# Substitutions in a minibinder against a Eubacteriales immunoglobulin

The target is Immunoglobulin from Eubacteriales, or possibly one domain of it.

Target sequence: MTLTKVEQETIVLFNEAEATASVYTHNAALQRILLELCQSHPAQASRTEDNRHGGLTFEIPKKWVKIAPPRALSEAQKKVLEDMNRRNQERRK

Starting binder sequence: EESLEELIRRALEVIASGSPEELREVARRLEEQADRYVEEGDPEKFRMAMRMVVILQTVARRRERS

Modelled complex:
């Protein structure tokens, strides 16, 4: 039986005394990123556990954990979207 | 057979003052229960068990390096 989506959790766990964080996740995109980091930065990142239900746990430097808002579109990106929208309106004719 | 409540209570005790070996043993027991919760289709108990497992394994790894 496969896990439900609510069971497929992600937990980032660190404290103020330690330099590393544990990242437990079922999210495939995050797992791919973390596995690549384990390969490119093996002195700093490692996979520490596998729960055998699709959840992997990693140990990484705390300072790699970033929370960022969505980036604003550049003026060029805004222009591309505006041009696309105009062309779509013209095609409807 | 140990209940999830009994294992969580034990987990809190070993988090407070347990050796890495004690922490990993409770984590192992909770993982066995989590396997049963997958089979039973009990997502709330699976989530509770695995949250505690992650904490226990993390604390154990930290204490091994102390």
């Amino acid at each position: 039986m496969t896990l439900t989506k609510v069971e497929q959790e992600t937990i980032v766990l660190f404290n103020e005394a330690e330099a590393t964080a544990s990242v437990y996740t079922h999210n495939a995109a995050l797992q791919r990123i973390l596995l690549e980091l384990c390969q490119s930065h093996p002195a700093q990142a490692s996979r520490t556990e596998d729960n055998r239900h699709g959840g992997l746990t990693f140990e990484i430097p705390k300072k790699w954990v970033k929370i960022a808002p969505p980036r604003a579109l550049s003026e060029a990106q805004k222009k591309v979207l505006e041009d696309m929208n105009r062309r779509n309106q013209e095609r409807r004719k | 057979e140990e209940s999830l409540e009994e294992l969580i209570r034990r987990a809190l005790e070993v988090i407070a003052s347990g050796s890495p070996e004690e922490l990993r043993e409770v984590a192992r027991r909770l993982e066995e229960q989590a396997d049963r919760y997958v089979e039973e289709g009990d997502p709330e108990k699976f989530r509770m068990a695995m949250r505690m497992v992650v904490i226990l394994q993390t604390v154990a790894r930290r204490r091994e390096r102390s």

All structures here, and every gain, loss or retention of binding, are computed rather than measured.

## Trial 1: F46Y

The starting design is our first reference. Its F46, in helix 3, rests against target L3, E7 and H53. Changing it to tyrosine is predicted to impair binding.

Y46 keeps L3 and E7, loses H53, and hydrogen bonds to target H26 and N51. Those bonds may not repay the cost of taking the hydroxyl out of water. The reference keeps F46.

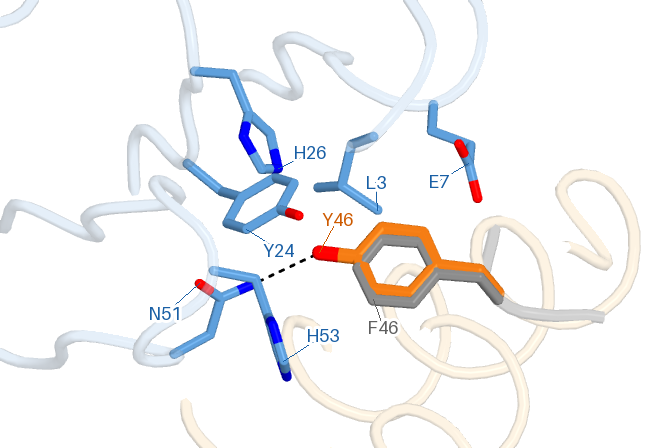
F46Y among target L3, E7, H26, N51 and H53, with the old side chain gray, the new one orange and target residues blue. In every panel, a dashed line is a polar contact in that particular model; a bond that most other predictions lack is treated as absent in the text.

## Trial 2: G41L/R47H

Binder G41, in a loop, only grazes target M1, while R47 in helix 3 lies along target V6, E7 and E9 and forms a salt bridge with E9. With both replaced, predicted affinity is far lower, and the pair is dropped.

The complex cannot be modelled reliably, so there are no new contacts to read. Leucine might strain a loop that needs glycine's flexibility, or histidine might fit poorly in arginine's place.

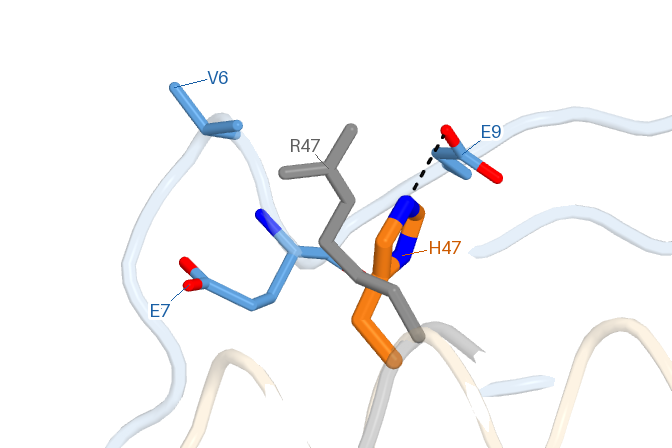
The R47H site with target V6, E7 and E9.

## Trial 3: P43S/R47L

Both positions are in helix 3, where P43 touches target E7 and R47 spans V6, E7 and E9. This pair is predicted to improve binding and becomes the reference.

S43 adds a hydrogen bond to target E7, and L47 covers the same residues as arginine without the salt bridge. Despite its acidic side chains, the patch may favor nonpolar contact with valine and the glutamates' carbon stems, though this trial cannot divide the credit.

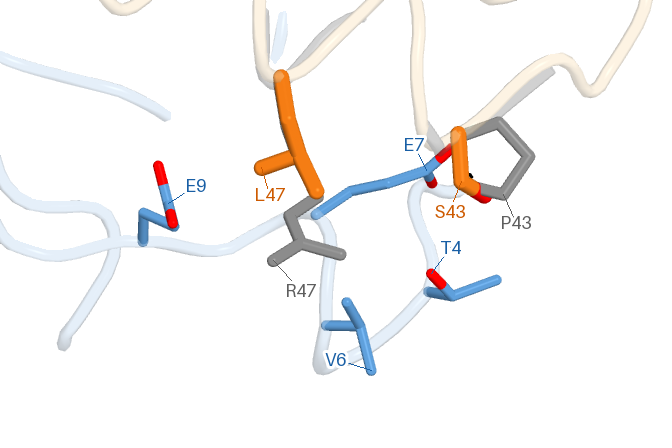
P43S and R47L beside target T4, V6, E7 and E9.

## Trial 4: E31L

E31, in binder helix 2, makes only glancing contact with target N51. Predicted affinity is higher with leucine, so E31L is carried forward.

L31 settles against N51, and binder V38 picks up target M1. The likely benefit is closer packing from a side chain with no charge to desolvate.

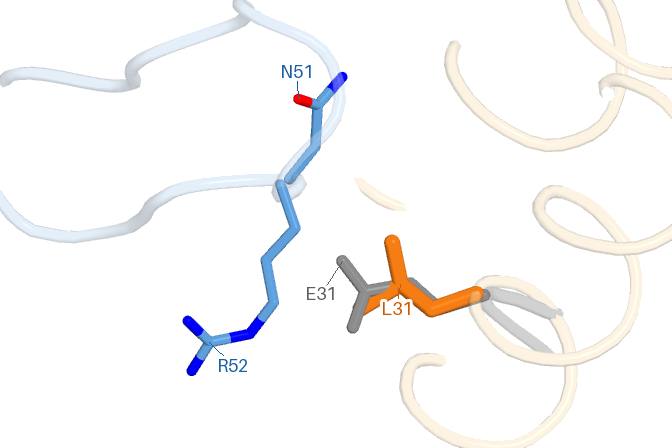
E31L next to target N51 and R52.

## Trial 5: R51N

Binder R51, in helix 3, forms a salt bridge with target E9 and leans on I11. Asparagine here sharply reduces predicted binding, and the reference stands.

The shorter, neutral side chain still hydrogen bonds to E9, but gives up both the charge pairing and the I11 contact. Arginine's reach and charge probably both matter.

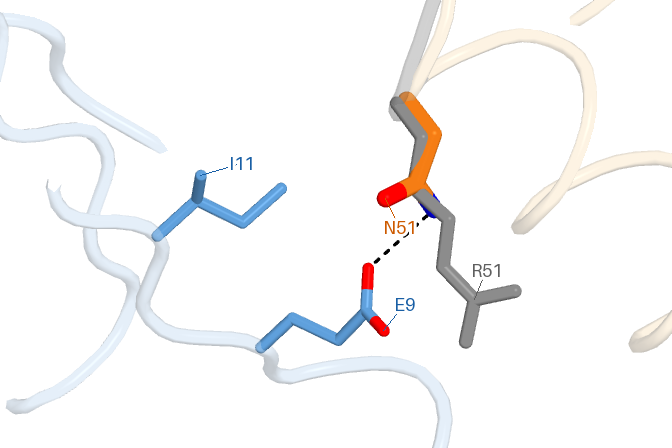
R51N facing target E9 and I11.

## Trial 6: L47H/I55V

In helix 3, L47 covers target V6, E7 and E9, and I55 just reaches target L13. The double substitution is predicted to impair binding severely and is not kept.

H47 hydrogen bonds to E9 and the V6 backbone, and V55 sits against L13. Farther along, binder R61 trades its bonds to target S22, T48 and E49 for a salt bridge with E59. That rearrangement, or burial of a polar ring, could underlie the loss.

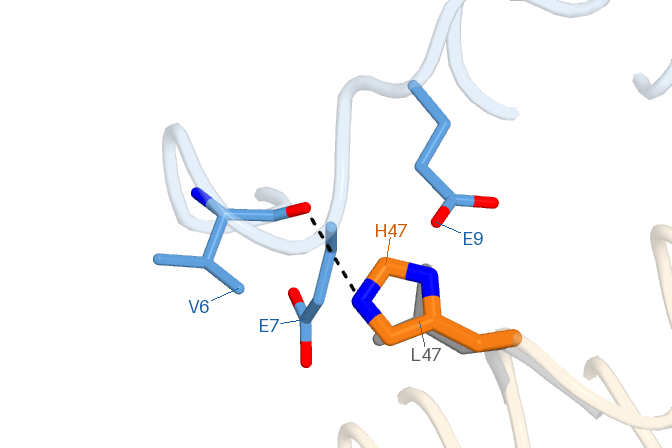
L47H against target V6, E7 and E9.

## Trial 7: L47Q/R51I

This trial replaces binder L47, on the target's V6, E7 and E9 patch, together with R51, which engages E9 and I11. Predicted affinity falls far below that of the reference, which is retained.

Q47 hydrogen bonds to E9 and the V6 backbone, while I51 touches I11 but cannot form a salt bridge. As in trial 5, a neutral hydrogen bond to E9 seems a poor replacement for charge pairing, although losing leucine may also contribute.

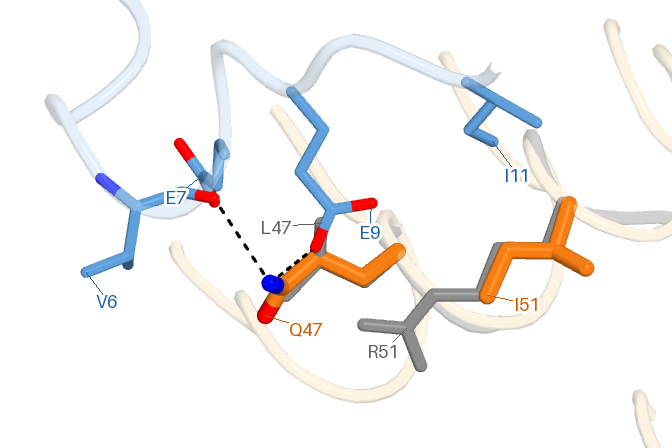
L47Q and R51I with target V6, E7, E9 and I11.

## Trial 8: F46Y/R61Q

Binder F46 contacts target L3 and E7. R61, late in helix 3, hydrogen bonds to target S22 and T48 and pairs with E49. Predicted binding is reduced when both are changed, so neither substitution is adopted.

Y46 gains hydrogen bonds to target Y24, H26 and N51, but Q61 merely touches T48. Losing arginine's polar network plausibly outweighs anything the tyrosine offers.

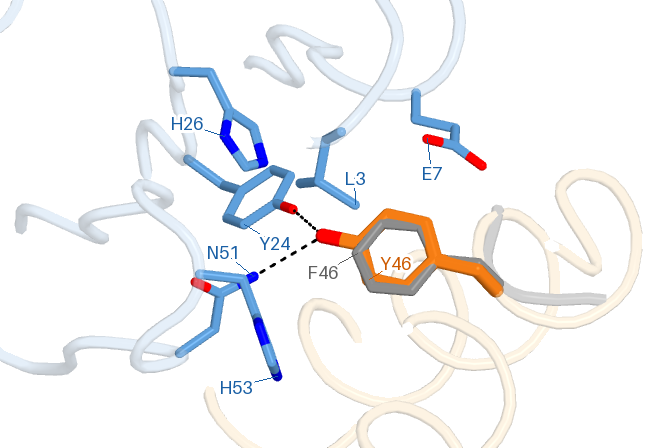
F46Y surrounded by target L3, E7, Y24, H26 and N51.

## Trial 9: S43P/F46Y

Binder S43 hydrogen bonds to target E7, and F46 lies against L3 and E7. Restoring proline while introducing tyrosine lowers predicted affinity, leaving the reference as it is.

P43 still touches E7 but cannot donate the hydrogen bond, and Y46 bonds to target N51. The missing serine bond may matter, but F46Y alone was unfavorable in trial 1 and could be responsible.

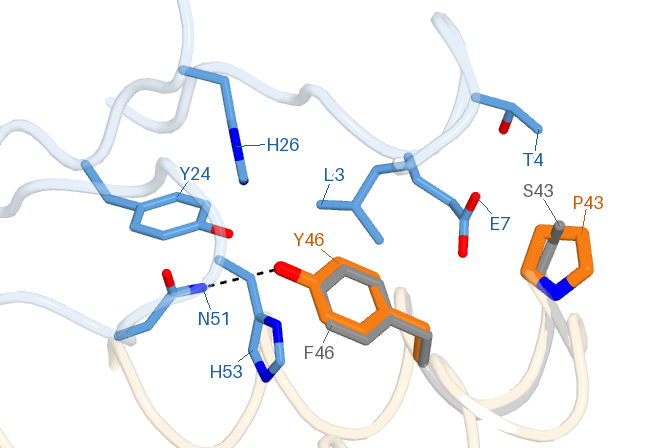
S43P and F46Y near target L3, T4, E7 and N51.

## Trial 10: L47N/M50F

L47 sits over target V6, E7 and E9, and one helical turn away binder M50 meets target Y24 and N51. These substitutions are predicted to impair binding greatly and are discarded.

No dependable bound structure emerges, so contacts cannot explain the result. Asparagine may be too short and polar, or phenylalanine too rigid for the space that methionine fills.

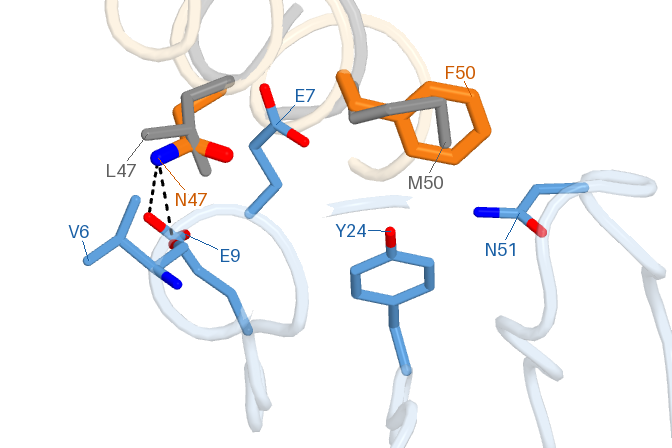
The L47N and M50F sites with target V6, E7, E9, Y24 and N51.

## Trial 11: L47R

Binder L47, in contact with target V6, E7 and E9, reverts on its own to the starting arginine. Predicted affinity is lower, and leucine stays.

R47 touches the same residues but forms no salt bridge this time. Binder S43 also loses its hydrogen bond to target E7, and binder V38 loses target M1. This isolates a benefit of leucine, perhaps because a compact nonpolar group lets its neighbors seat properly.

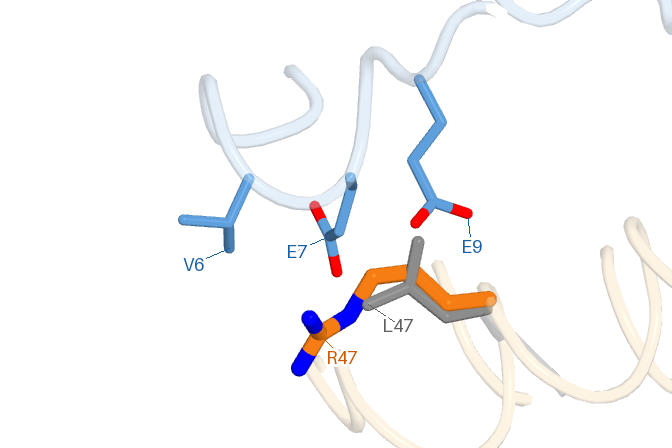
L47R alongside target V6, E7 and E9.

## Trial 12: V54I/R61S

V54, midway along helix 3, contacts target I11 and Y24, while R61 bonds to target S22, T48 and E49. The pair reduces predicted binding and is set aside.

I54 keeps valine's partners, whereas S61 makes no lasting contact with the target. The lost arginine is the likelier cause, in line with trial 8, though neither trial changes it alone.

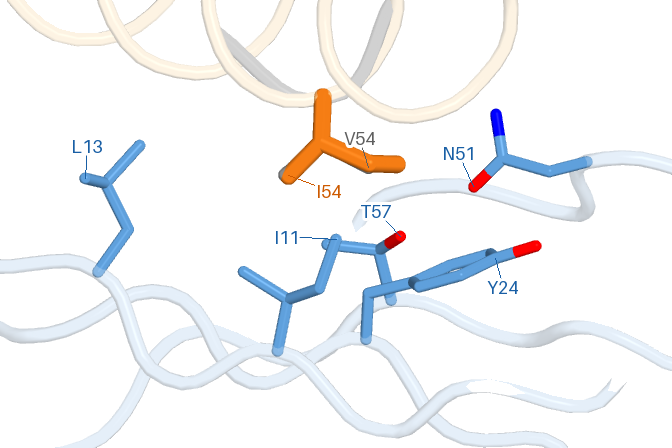
V54I among target I11, L13 and Y24.

## Trial 13: V54M/Q57N

Binder V54 lies against target I11 and Y24, and Q57, a turn farther along helix 3, against target E49. Predicted affinity is lower with methionine and asparagine, so the reference holds.

M54 also reaches target L13 and S22, and N57 retains E49, but binder M50 loses target Y24. The larger residue may be displacing its neighbor, so broader contact need not mean a better fit.

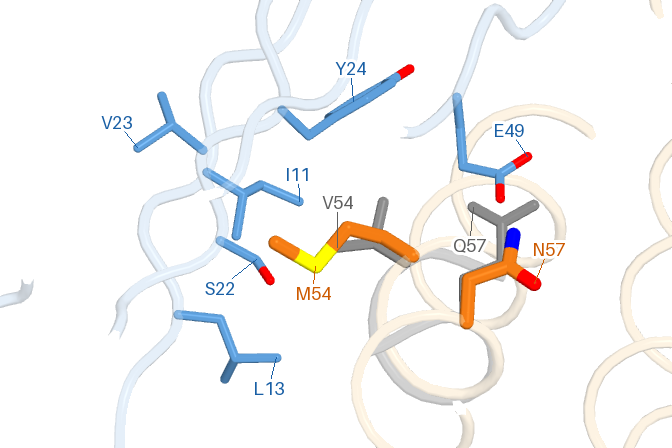
V54M and Q57N with target I11, L13, S22, Y24 and E49.

## Trial 14: E32D/F46Y

E32, in helix 2, has no persistent partner on the target, and binder F46 touches target L3 and E7. Together the substitutions are predicted to improve binding, and both enter the reference.

D32 forms a salt bridge with target R52, which now also pairs with binder D35 and meets L31. Binder Q57 gains a hydrogen bond to target N51. Y46 simply keeps L3 and E7, so the cluster around R52 looks like the source of the gain.

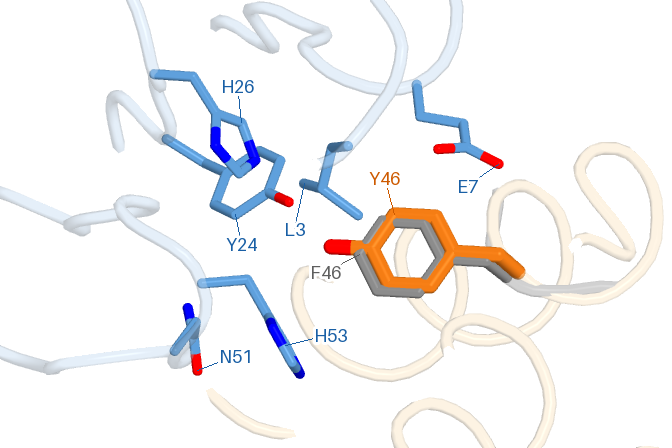
F46Y beside target L3, E7, Y24, H26 and N51.

## Trial 15: D32E

Binder D32, paired with target R52, returns to glutamate while Y46 remains. Predicted binding is reduced, and D32 is retained.

E32 again finds no stable partner, which isolates aspartate's contribution. Since the charge is the same, the shorter side chain probably positions its carboxylate better for R52.

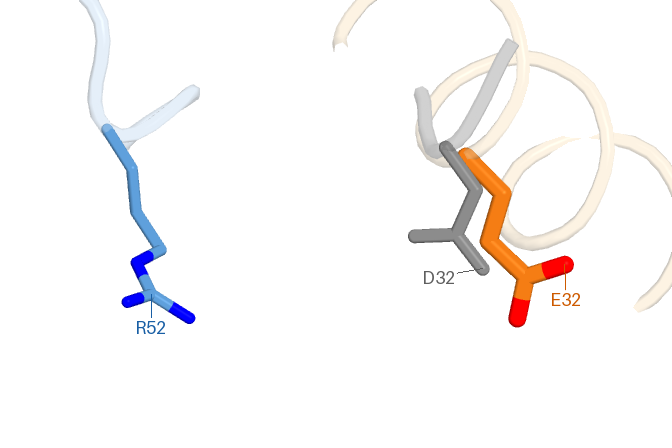
D32E near target R52.

## Trial 16: R51Y/V53Q

In helix 3, R51 pairs with target E9 and V53 only brushes target N51. Predicted affinity is much lower after this double substitution, which is not carried forward.

Y51 hydrogen bonds to E9 and touches I11, while Q53 stays peripheral. The E9 salt bridge disappears, as does the one between binder R24 and target E49, and binder L31 and V54 lose some packing. Removing the charge at position 51 is again a plausible cause, though Q53 may share the blame.

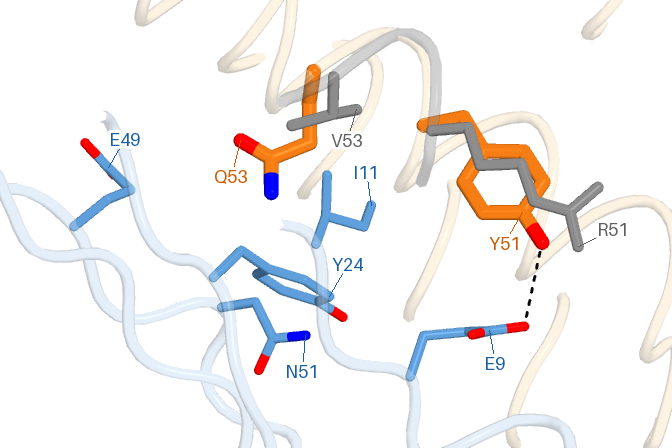
R51Y and V53Q with target E9, I11, Y24, E49 and N51.

## Trial 17: L23A/V38A

In helix 2, L23 has no regular contact with the target, while V38 touches target M1, L3 and H53. With alanine at both, predicted binding is essentially unchanged, and the reference is kept.

A23 remains off the interface and A38 only skims M1 and L3, suggesting that valine's contacts with these loop residues contribute little.

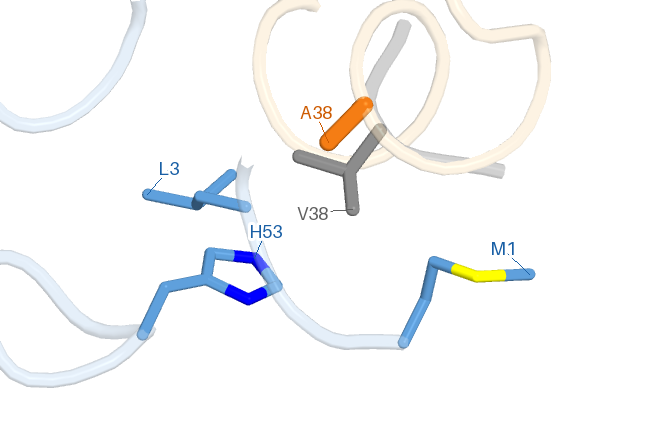
V38A by target M1, L3 and H53.

## Trial 18: R24K/I55R

Binder R24, in helix 2, forms a salt bridge with target E49, and I55 in helix 3 lightly touches target L13. This pair is predicted to impair binding strongly and is rejected.

K24 keeps the charge but loses E49, and R55 hardly engages L13. Binder L31 and Q57 also lose their links to target R52 and N51, respectively. Either the missing salt bridge or a charge placed beside nonpolar L13 could be responsible.

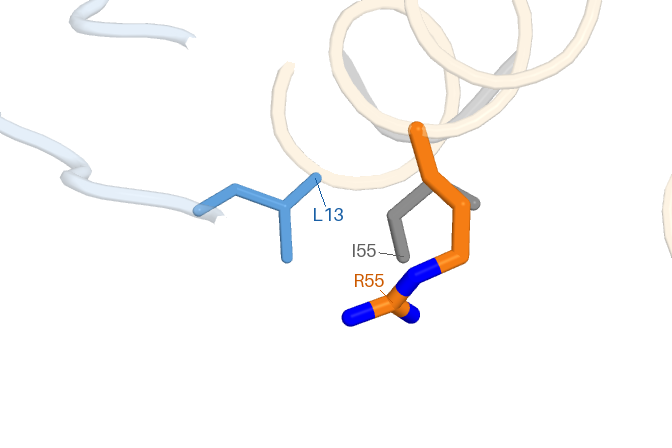
I55R next to target L13.

## The final design: E31L/E32D/P43S/F46Y/R47L

The best design is the reference from trial 14. Its predicted affinity is far higher than that of the starting design, and its interface is modelled with confidence.

Final binder sequence: EESLEELIRRALEVIASGSPEELREVARRLLDQADRYVEEGDSEKYLMAMRMVVILQTVARRRERS

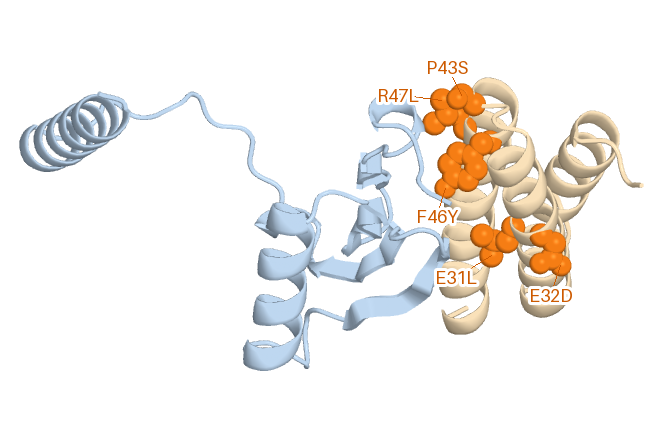
The final complex, with the target pale blue, the binder pale orange and side chains that differ from the start as orange spheres.

## What this target wants from a binder

The predictions favor a largely nonpolar track along binder helix 3: an aromatic ring at 46 against target L3 and E7, leucine at 47 over E7 and E9, and M50 and V54 around target Y24. Leucine's advantage is shown by a single substitution, whereas tyrosine has no demonstrated edge over phenylalanine. On helix 2, leucine at 31 and the short acid D32 are each favored, joining D35 around target R52. Binder V38 appears dispensable.

Around that track, the predictions favor arginines that reach the target's acids, most clearly binder R51 to target E9. Paired substitutions also point to binder R24 and R61 at target E49, and more tentatively to a small hydrogen bond donor at 43 for target E7. Binder T58, R62 and R65 extend the interface but are untested.

The predictions argue against removing those arginines or lengthening D32. Polar residues at 47, bulkier ones at 50 or 54 and a charge at 55 also fare poorly, though mostly in combination with other substitutions. Extra hydrogen bonds alone are an unreliable guide, since many variants that gain them still lose predicted affinity.